Mutations in a nanobody against an AcrR family transcriptional regulator

The nanobody covered a mostly helical surface, with an adjoining loop, on an AcrR family transcriptional regulator from Actinomycetes. The surface mixed aromatic and aliphatic side chains with charged ones. All structures and outcomes described here were computed, and none was checked by experiment.

Target sequence, possibly one domain of the protein: MASGEDSALIWTRPEPGSRRPRFTRDQIASTALAIADAEGFAAVSMRRIAADLGAGTMTLYHYVRTKDELVALMDDAIMGKVLIPDDEFPAHWYDALTVIATRTWTVLMRHPWALHSLRQAPVGPNAMRHFEQSLAALAGTDLDPPEKFALLSMVDDYVHGNVLRSAETHSAATPPPDDETAQAALRFAETQYSSGHFPHMQALFGDKDPHQVFPAHNPEARFHHGLTTLLTGAAQKLHLPRPATDAPREQID

Starting nanobody: QVQLQESGGGLVQPGGSLRLSCAASGRTFGILAMSWFRQAPGKEREFVATALRSFRLTFYADSVQGRFTVSRDNAKNTVYLQMNSLKPEDTAVYYCAILGYDEGGELENYWGQGTQVTVSS

The predicted pose of the binder on its target:
């Protein structure tokens, strides 16, 4: 007799009735996301959300009973932003995965705290729709189910890994090193370079300014470069049709 | 080579619970999905549940939705199937399956030997 009201999953519990609604689960999630974006995930609380909505905290508990339910709502709200509208969904598998991966990357980069802070969230309806769209991108291919899972996993891992690495350089949880630590690191590196054991690093860095070696570039352009490399490699290994930009060469043959 | 060992099967009364586990050993890096299938006597093997490594998604056959829960312990390369509210029609040999990579880097499905679950009064 476990009812949806007693479930650990908010998704199995009906939203409060319409006769006296003050706000929606979507409004609660949006408010929570705004707090996390501005002040970090640790600033998110039922009390703070209630205050920002202009409601009593006890009123909010009619909608969201626990912090875990709030986390589930926040995760699903982010995943909702990831979904591609039907009229924007490309027909070609390569273009479709590119759009999905790019939208996912963009959304997660706007919420850099999310992958770490929401990783225990139960999967909600929008996460399921996101996976459905990813499968739809491959529906016209000859890939079997294991090949589809492998390709989608590869793309998902690339997106999430890229976001996590990009977000670490701006995380409040990872302050820049102090001068003593920075100088110790420079001394260690100098000692290692003089050892002769690192000829390839020496060839790459030498005495060059880091901007001469690693020029600044748009993180989005870097993400797309890696994604393009990944997808063209997958197309070759899995014998998938290449994007149209590869077609004109056969005219000269 | 990946090897799979199921455990936790047995005899249980209707309405009871069992927890199956499946430990993967050998070359286990790169496991993409861990799944449970079952085969009742005289029937085809049927899907029960799966847990994907990426996406954090789990999927269930309609016949077990709400009663069974699949989970993974990635540190131990182990998948679990918590089976609650068991019915006589759940009686079957339960097989663990893993989608992963072989030594040549190609995708392969690996199967366990199976564990018997019997639900009867």
């Amino acid at each position: 007799m476990a009812s949806g009201e007693d479930s650990a999953l908010i998704w199995t519990r009906p939203e409060p009735g319409s006769r006296r609604p003050r706000f929606t689960r979507d409004q609660i999630a949006s408010t929570a996301l705004a707090i996390a974006d501005a002040e970090g995930f640790a600033a998110v609380s039922m009390r703070r959300i209630a205050a920002d909505l202009g409601a009593g905290t006890m009123t909010l508990y009619h909608y969201v009973r626990t912090k875990d339910e709030l986390v589930a709502l926040m995760d699903d709200a982010i995943m909702g932003k990831v979904l591609i509208p039907d009229d924007e969904f490309p027909a070609h598998w390569y273009d479709a995965l590119t759009v999905i991966a790019t939208r996912t990357w963009t959304v997660l980069m706007r919420h850099p705290w999310a992958l770490h802070s929401l990783r225990q969230a139960p999967v909600g309806p929008n996460a399921m729709r996101h996976f459905e769209q990813s499968l739809a991108a491959l529906a016209g291919t000859d890939l079997d189910p294991p090949e589809k899972f492998a390709l989608l996993s590869m793309v998902d891992d690339y997106v999430h890994g890229n976001v996590l690495r990009s977000a670490e350089t701006h995380s409040a949880a990872t302050p820049p090193p102090d001068d003593e630590t920075a100088q110790a690191a420079l001394r260690f590196a100098e000692t290692q370079y003089s050892s002769g054991h690192f000829p390839h690093m020496q060839a790459l860095f030498g005495d060059k300014d880091p901007h001469q070696v690693f020029p600044a570039h748009n993180p989005e352009a870097r993400f797309h470069h890696g994604l393009t490399t990944l997808l063209t490699g997958a197309a070759q290994k899995l014998h998938l049709p290449r994007p149209a930009t590869d077609a004109p060469r056969e005219q000269i043959d | 080579q990946v090897q799979l060992q199921e455990s936790g099967g047995g005899l249980v009364q209707p309405g009871g619970s069992l927890r199956l586990s499946c430990a993967a050993s050998g070359r286990t890096f790169g496991i993409l999905a861990m799944s449970w299938f079952r085969q009742a006597p005289g029937k085809e093997r049927e899907f029960v549940a799966t847990a994907l490594r990426s996406f954090r998604l789990t999927f269930y056959a309609d016949s077990v939705q709400g009663r069974f829960t699949v989970s993974r312990d990635n540190a131990k390369n182990t998948v679990y199937l918590q089976m609650n509210s068991l019915k006589p029609e759940d009686t079957a040999v339960y097989y663990c399956a893993i989608l992963g990579y072989d030594e040549g880097g190609e995708l392969e499905n690996y199967w366990g030997q199976g564990t018997q679950v019997t639900v009867s009064s």

Numbering ran sequentially along each chain and followed no antibody scheme. Initially, the binder's CDR2 lay over target F131 and reached D75 and D157, CDR1 touched A150, and CDR3 met the stretch from P146 to A150, as well as K237. Each round mutated the template, meaning the best design so far, and was compared with it.

Round 1. R56K+Y101N changed CDR2 and CDR3 together. Binder R56 had formed a salt bridge with target D75, hydrogen-bonded to the A121 backbone and rested against V123, while Y101 had only grazed A150. The variant was a far poorer predicted binder and could not be placed reliably on the target. Lysine kept the charge but lacked the branched guanidinium group that may have let arginine serve both polar partners, although a cost from Y101N could not be excluded.

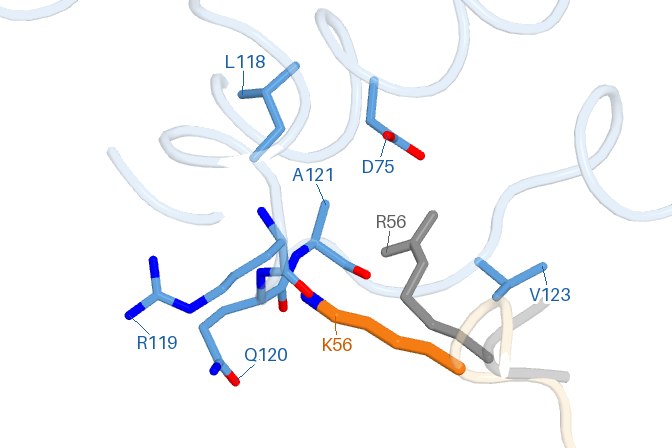
R56K laid onto the template's pose near target D75, A121 and V123, with the old side chain gray, the new one orange and target residues blue. In every panel, a dashed line is a polar contact in that particular model; the description keeps to bonds found in a majority of the models.

Round 2. In L107H+N109R, both mutations fell in CDR3, where L107 had lain against target E147 and A150 and N109 had lacked a consistent partner. The predicted effect was strongly negative, and no dependable binding mode emerged. Replacing the contacting leucine with a polar ring was the likelier cause, but the pair did not separate the two effects.

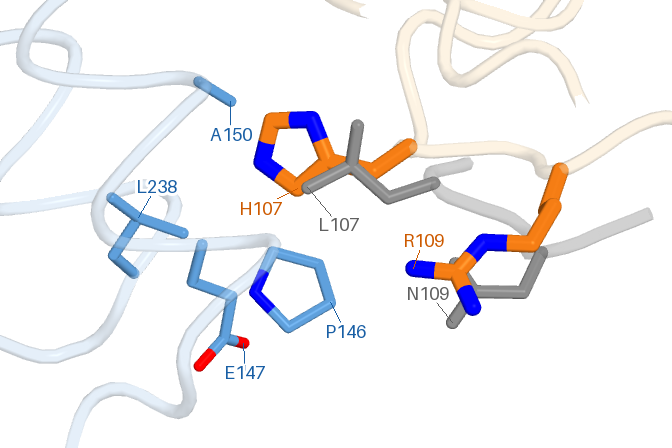
L107H+N109R with target P146, E147, A150 and L238.

Round 3. L32M+F55I replaced the CDR1 leucine touching target A150 and the CDR2 phenylalanine nestled among H130, F131, L152 and D156. This combination was predicted to be very harmful, leaving the nanobody's position uncertain. A short, branched isoleucine may have been unable to fill the space of a flat ring; the share due to L32M was unknown.

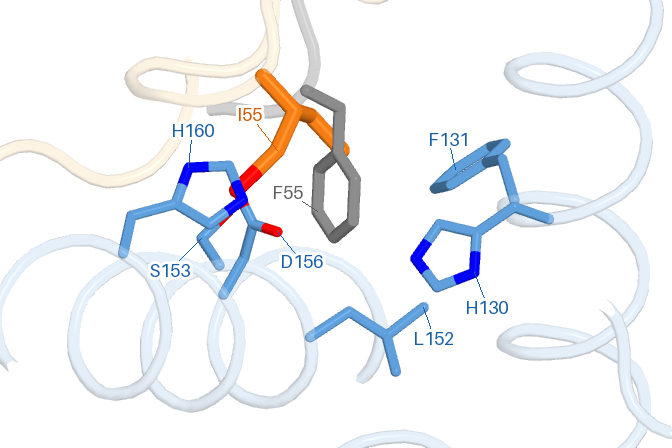
F55I among target H130, F131, L152 and D156.

Round 4. S54I+F55L altered the same phenylalanine and its neighbor S54, which had touched target S153 and hydrogen-bonded to D157. The variant was inferior by the score, and its modelled complex was unreliable. Isoleucine put nonpolar bulk beside an aspartate and leucine removed the aromatic ring, either of which could have spoiled the fit.

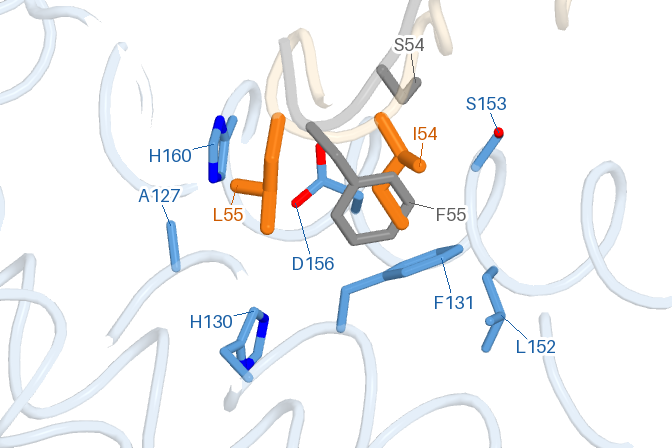
S54I+F55L near target H130, F131, S153 and D156.

Round 5. S54T+F55W retained a hydroxyl where the binder had met target S153 and D157, and an aromatic group in the pocket by H130 and F131. The result was a much poorer predicted binder with no well-defined placement. Both side chains had grown, so crowding by the indole, the extra methyl group or both was a plausible cause.

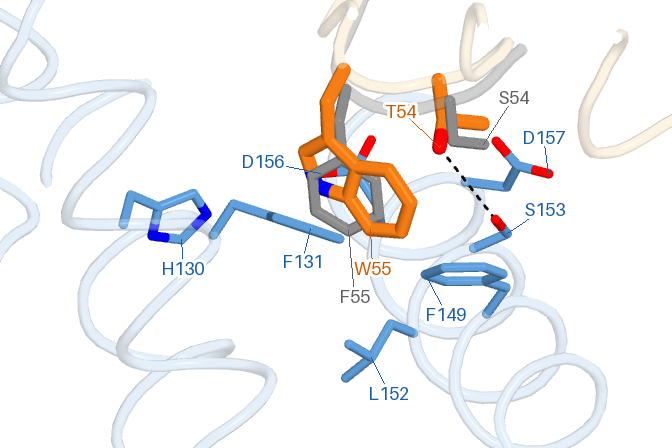
S54T+F55W near target H130, F131, S153 and D157.

Round 6. L57P put proline in place of a CDR2 leucine that had contacted target V123 and F131. It was predicted to be severely harmful, and the model settled on no convincing arrangement. Proline shortened the side chain, removed the backbone NH and restricted the backbone, which may have distorted the loop carrying F55 and R56.

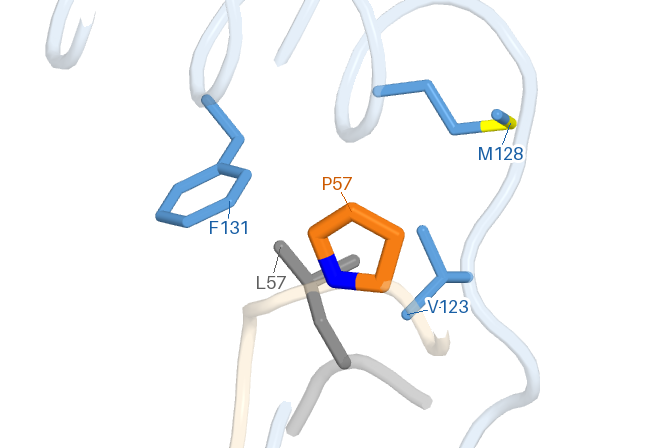
L57P beside target V123, M128 and F131.

Round 7. L57M exchanged the same leucine, next to target V123 and F131, for methionine. The predicted effect was positive, and this variant became the template. M57 kept the F131 contact and met M128 instead of V123. Its longer, flexible chain probably fitted this hydrophobic patch better while leaving the backbone free.

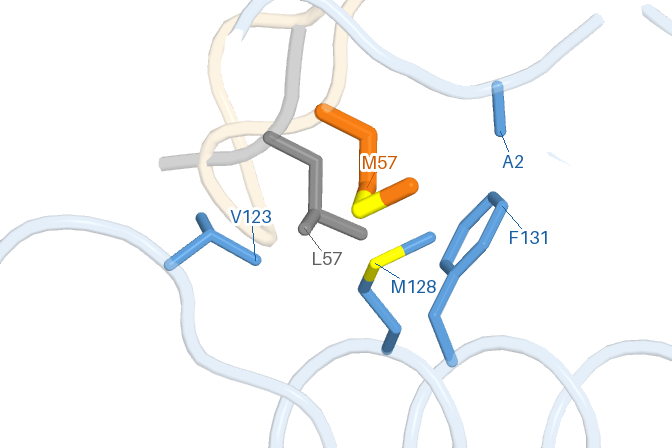
L57M beside target V123, M128 and F131.

Round 8. T58R mutated a CDR2 residue whose backbone had hydrogen-bonded to that of S3, near the target's N terminus. The mutation was predicted to be harmless but no real improvement, and it was not carried forward. R58 had no persistent contact with the target, which suggested that the peripheral hydrogen bond had contributed little.

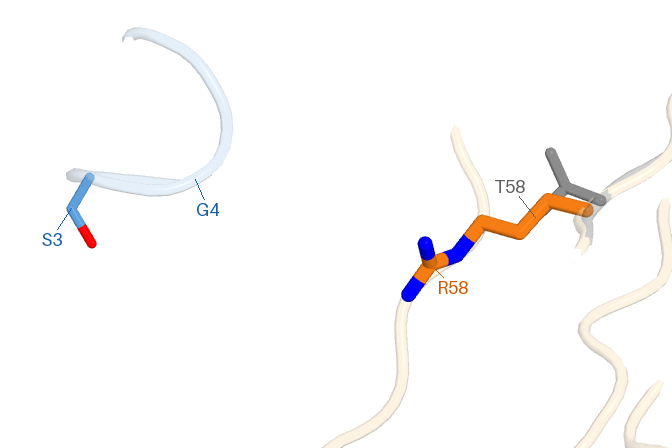
T58R near target S3 and G4.

Round 9. L107E introduced an acid in CDR3, where the template's leucine had touched target P146, E147 and A150. By the score it was far inferior, and no trustworthy complex was obtained. A carboxylate probably suited the nonpolar proline and alanine poorly, and it may also have been repelled by E147.

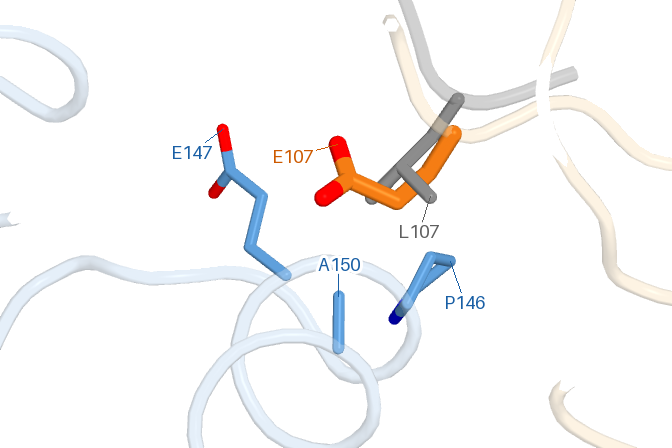
L107E with target P146, E147 and A150.

Round 10. L32F enlarged the CDR1 side chain that had rested on target A150. This gave a poorer predicted binder. F32 touched both A150 and S153, but the hydrogen bond that binder S54 made to S153 in the template disappeared. The ring may have been bulky enough to disturb the neighboring CDR2 contacts.

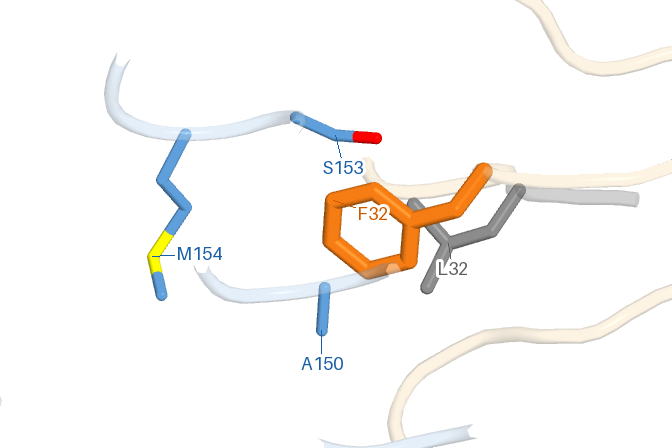
L32F near target A150, S153 and M154.

Round 11. L107N placed a neutral amide, close to leucine in size, at the contact with target P146, E147 and A150. The predicted effect was heavily negative, with the binding mode left unresolved. Charge repulsion could not explain this result, so the loss of hydrophobic contact was the simplest account of it and of the glutamate and histidine variants.

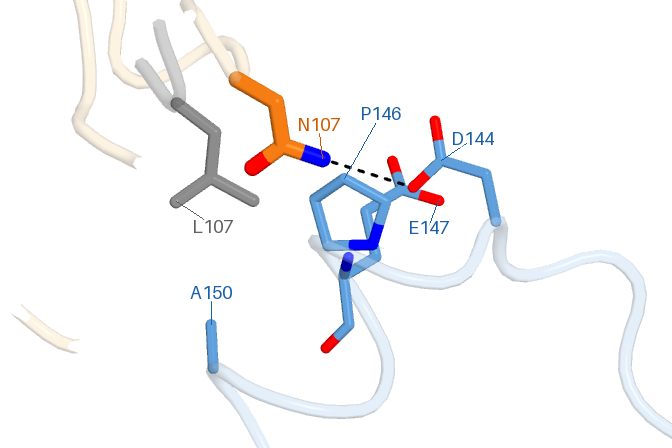
L107N with target D144, P146, E147 and A150.

Round 12. F55M altered only the phenylalanine lying among target H130, F131, L152 and D156. The variant was a far poorer predicted binder. M55 still touched H130 and F131 but lost L152 and D156, and the hydrogen bond from binder S54 to target S153 was also gone. Hydrophobicity alone thus seemed insufficient at a site that probably needed the breadth and rigidity of a ring.

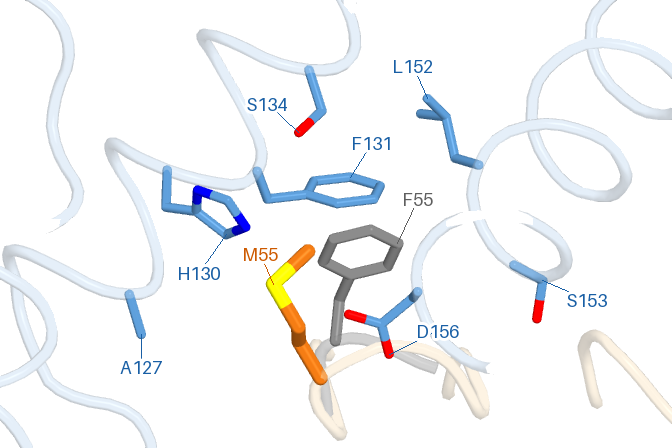
F55M among target H130, F131, L152 and D156.

Round 13. F55H+Y101R put an imidazole into that pocket and an arginine where the CDR3 tyrosine had skimmed target A150. The pair was predicted to be highly harmful and yielded no credible docked structure. Histidine may have been too small and polar to replace phenylalanine, though Y101R could have contributed.

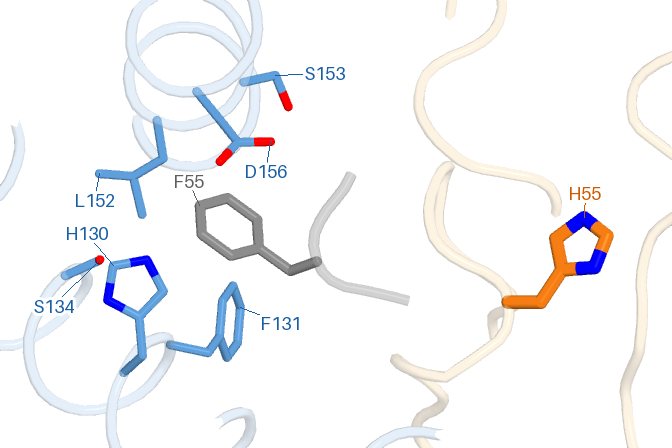
F55H laid onto the template's pose near target H130, F131, L152 and D156.

Round 14. Y101W changed only the tyrosine with the marginal contact to target A150. It proved inferior by the score. W101 lay more fully against A150, so the contacts did not explain the decline.

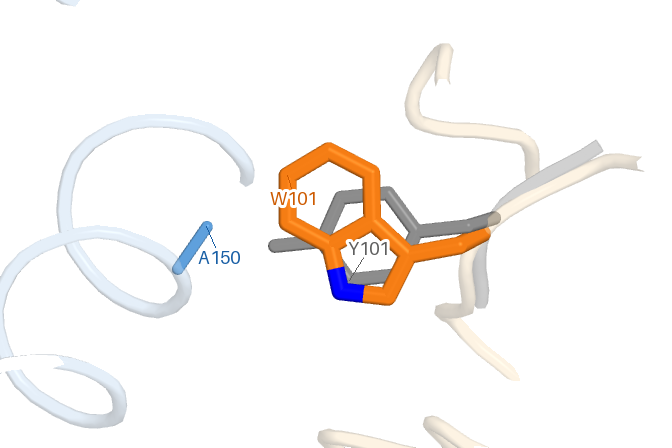
Y101W beside target A150.

Round 15. L32I+F59I combined a CDR1 mutation at the contact with target A150 and a CDR2 mutation at a residue that had touched target M1 and F131. The variant was superior by the score and became the template. I32 kept A150 and I59 kept F131, and both reached F149; the contacts of position 59 with M1 and of binder L107 with P146 were lost. Closer hydrophobic packing around F149 may have outweighed those losses, but neither mutation could be credited alone.

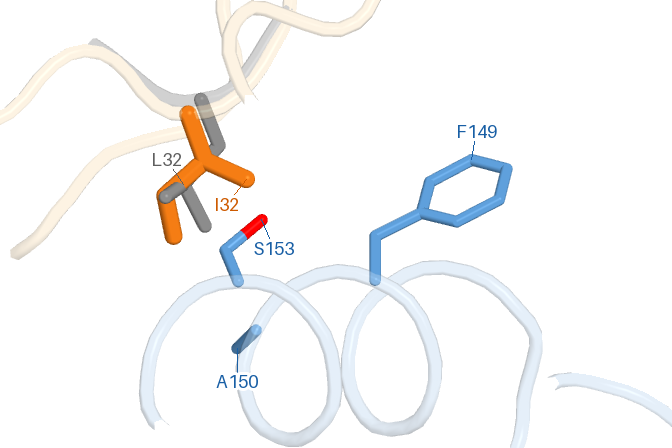
L32I near target F149, A150 and S153.

Round 16. I32P substituted proline for the isoleucine lying against target F149 and A150. The predicted effect was sharply negative. P32 lost both contacts and merely brushed S153, and a new salt bridge between binder R53 and target D157 did not compensate. Proline probably lacked the reach to cover this patch and may have reshaped CDR1.

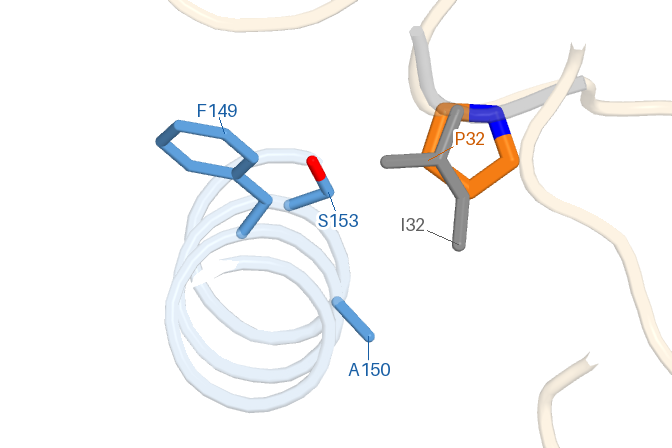
I32P near target F149, A150 and S153.

Round 17. S54A+F55Y removed a hydroxyl from one CDR2 residue and added one to the next. In the template, S54 had hydrogen-bonded to target S153 and D157 and touched D156, while F55 had contacted H130, F131, S134, L152 and D156. The variant was a better predicted binder and became the template. A54 gave up the hydrogen bonds but stayed against S153 and D156. Y55 kept the ring's contacts and added a hydrogen bond to S134, and binder R53 formed a salt bridge with D157. These new polar contacts may have more than replaced those of the serine, although the two mutations were not assessed separately.

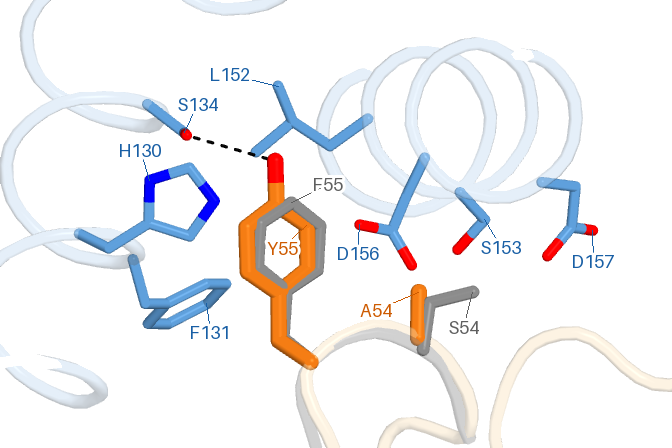
S54A+F55Y near target F131, S134, S153, D156 and D157.

The best design overall carried L32I+S54A+F55Y+L57M+F59I. It was a far better predicted binder than the starting nanobody, and its interface was modelled with confidence.

Final nanobody: QVQLQESGGGLVQPGGSLRLSCAASGRTFGIIAMSWFRQAPGKEREFVATALRAYRMTIYADSVQGRFTVSRDNAKNTVYLQMNSLKPEDTAVYYCAILGYDEGGELENYWGQGTQVTVSS

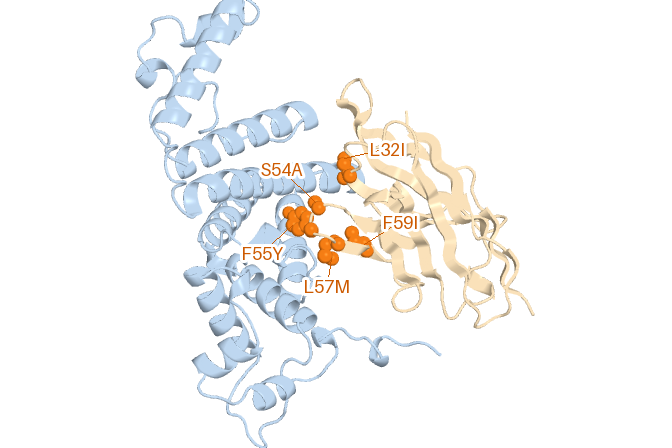
The final complex, with the target pale blue, the binder pale orange and the side chains that differ from the start shown as orange spheres.

For this target, the predictions favored an interface led by CDR2, with a six-membered aromatic ring at binder position 55 among target H130, F131, L152 and D156. The best design used tyrosine, which also hydrogen-bonded to S134, beside a small alanine at 54. Around this ring they favored aliphatic side chains: methionine at 57 against target M128 and F131, isoleucines at 32 and 59 against F149, and leucine at 107 against E147 and A150. Binder L52 and L99 added nonpolar contacts, and salt bridges joined binder R53, R56 and E106 to target D157, D75 and K237, respectively, though none of these residues was mutated alone.

The predictions disfavored proline at 32 or 57, phenylalanine at 32, methionine at 55, tryptophan at 101 and polar side chains at 107. They also argued against lysine at 56, larger residues at 54, and isoleucine, leucine, histidine or tryptophan at 55, but less firmly, because each of those came paired with another mutation.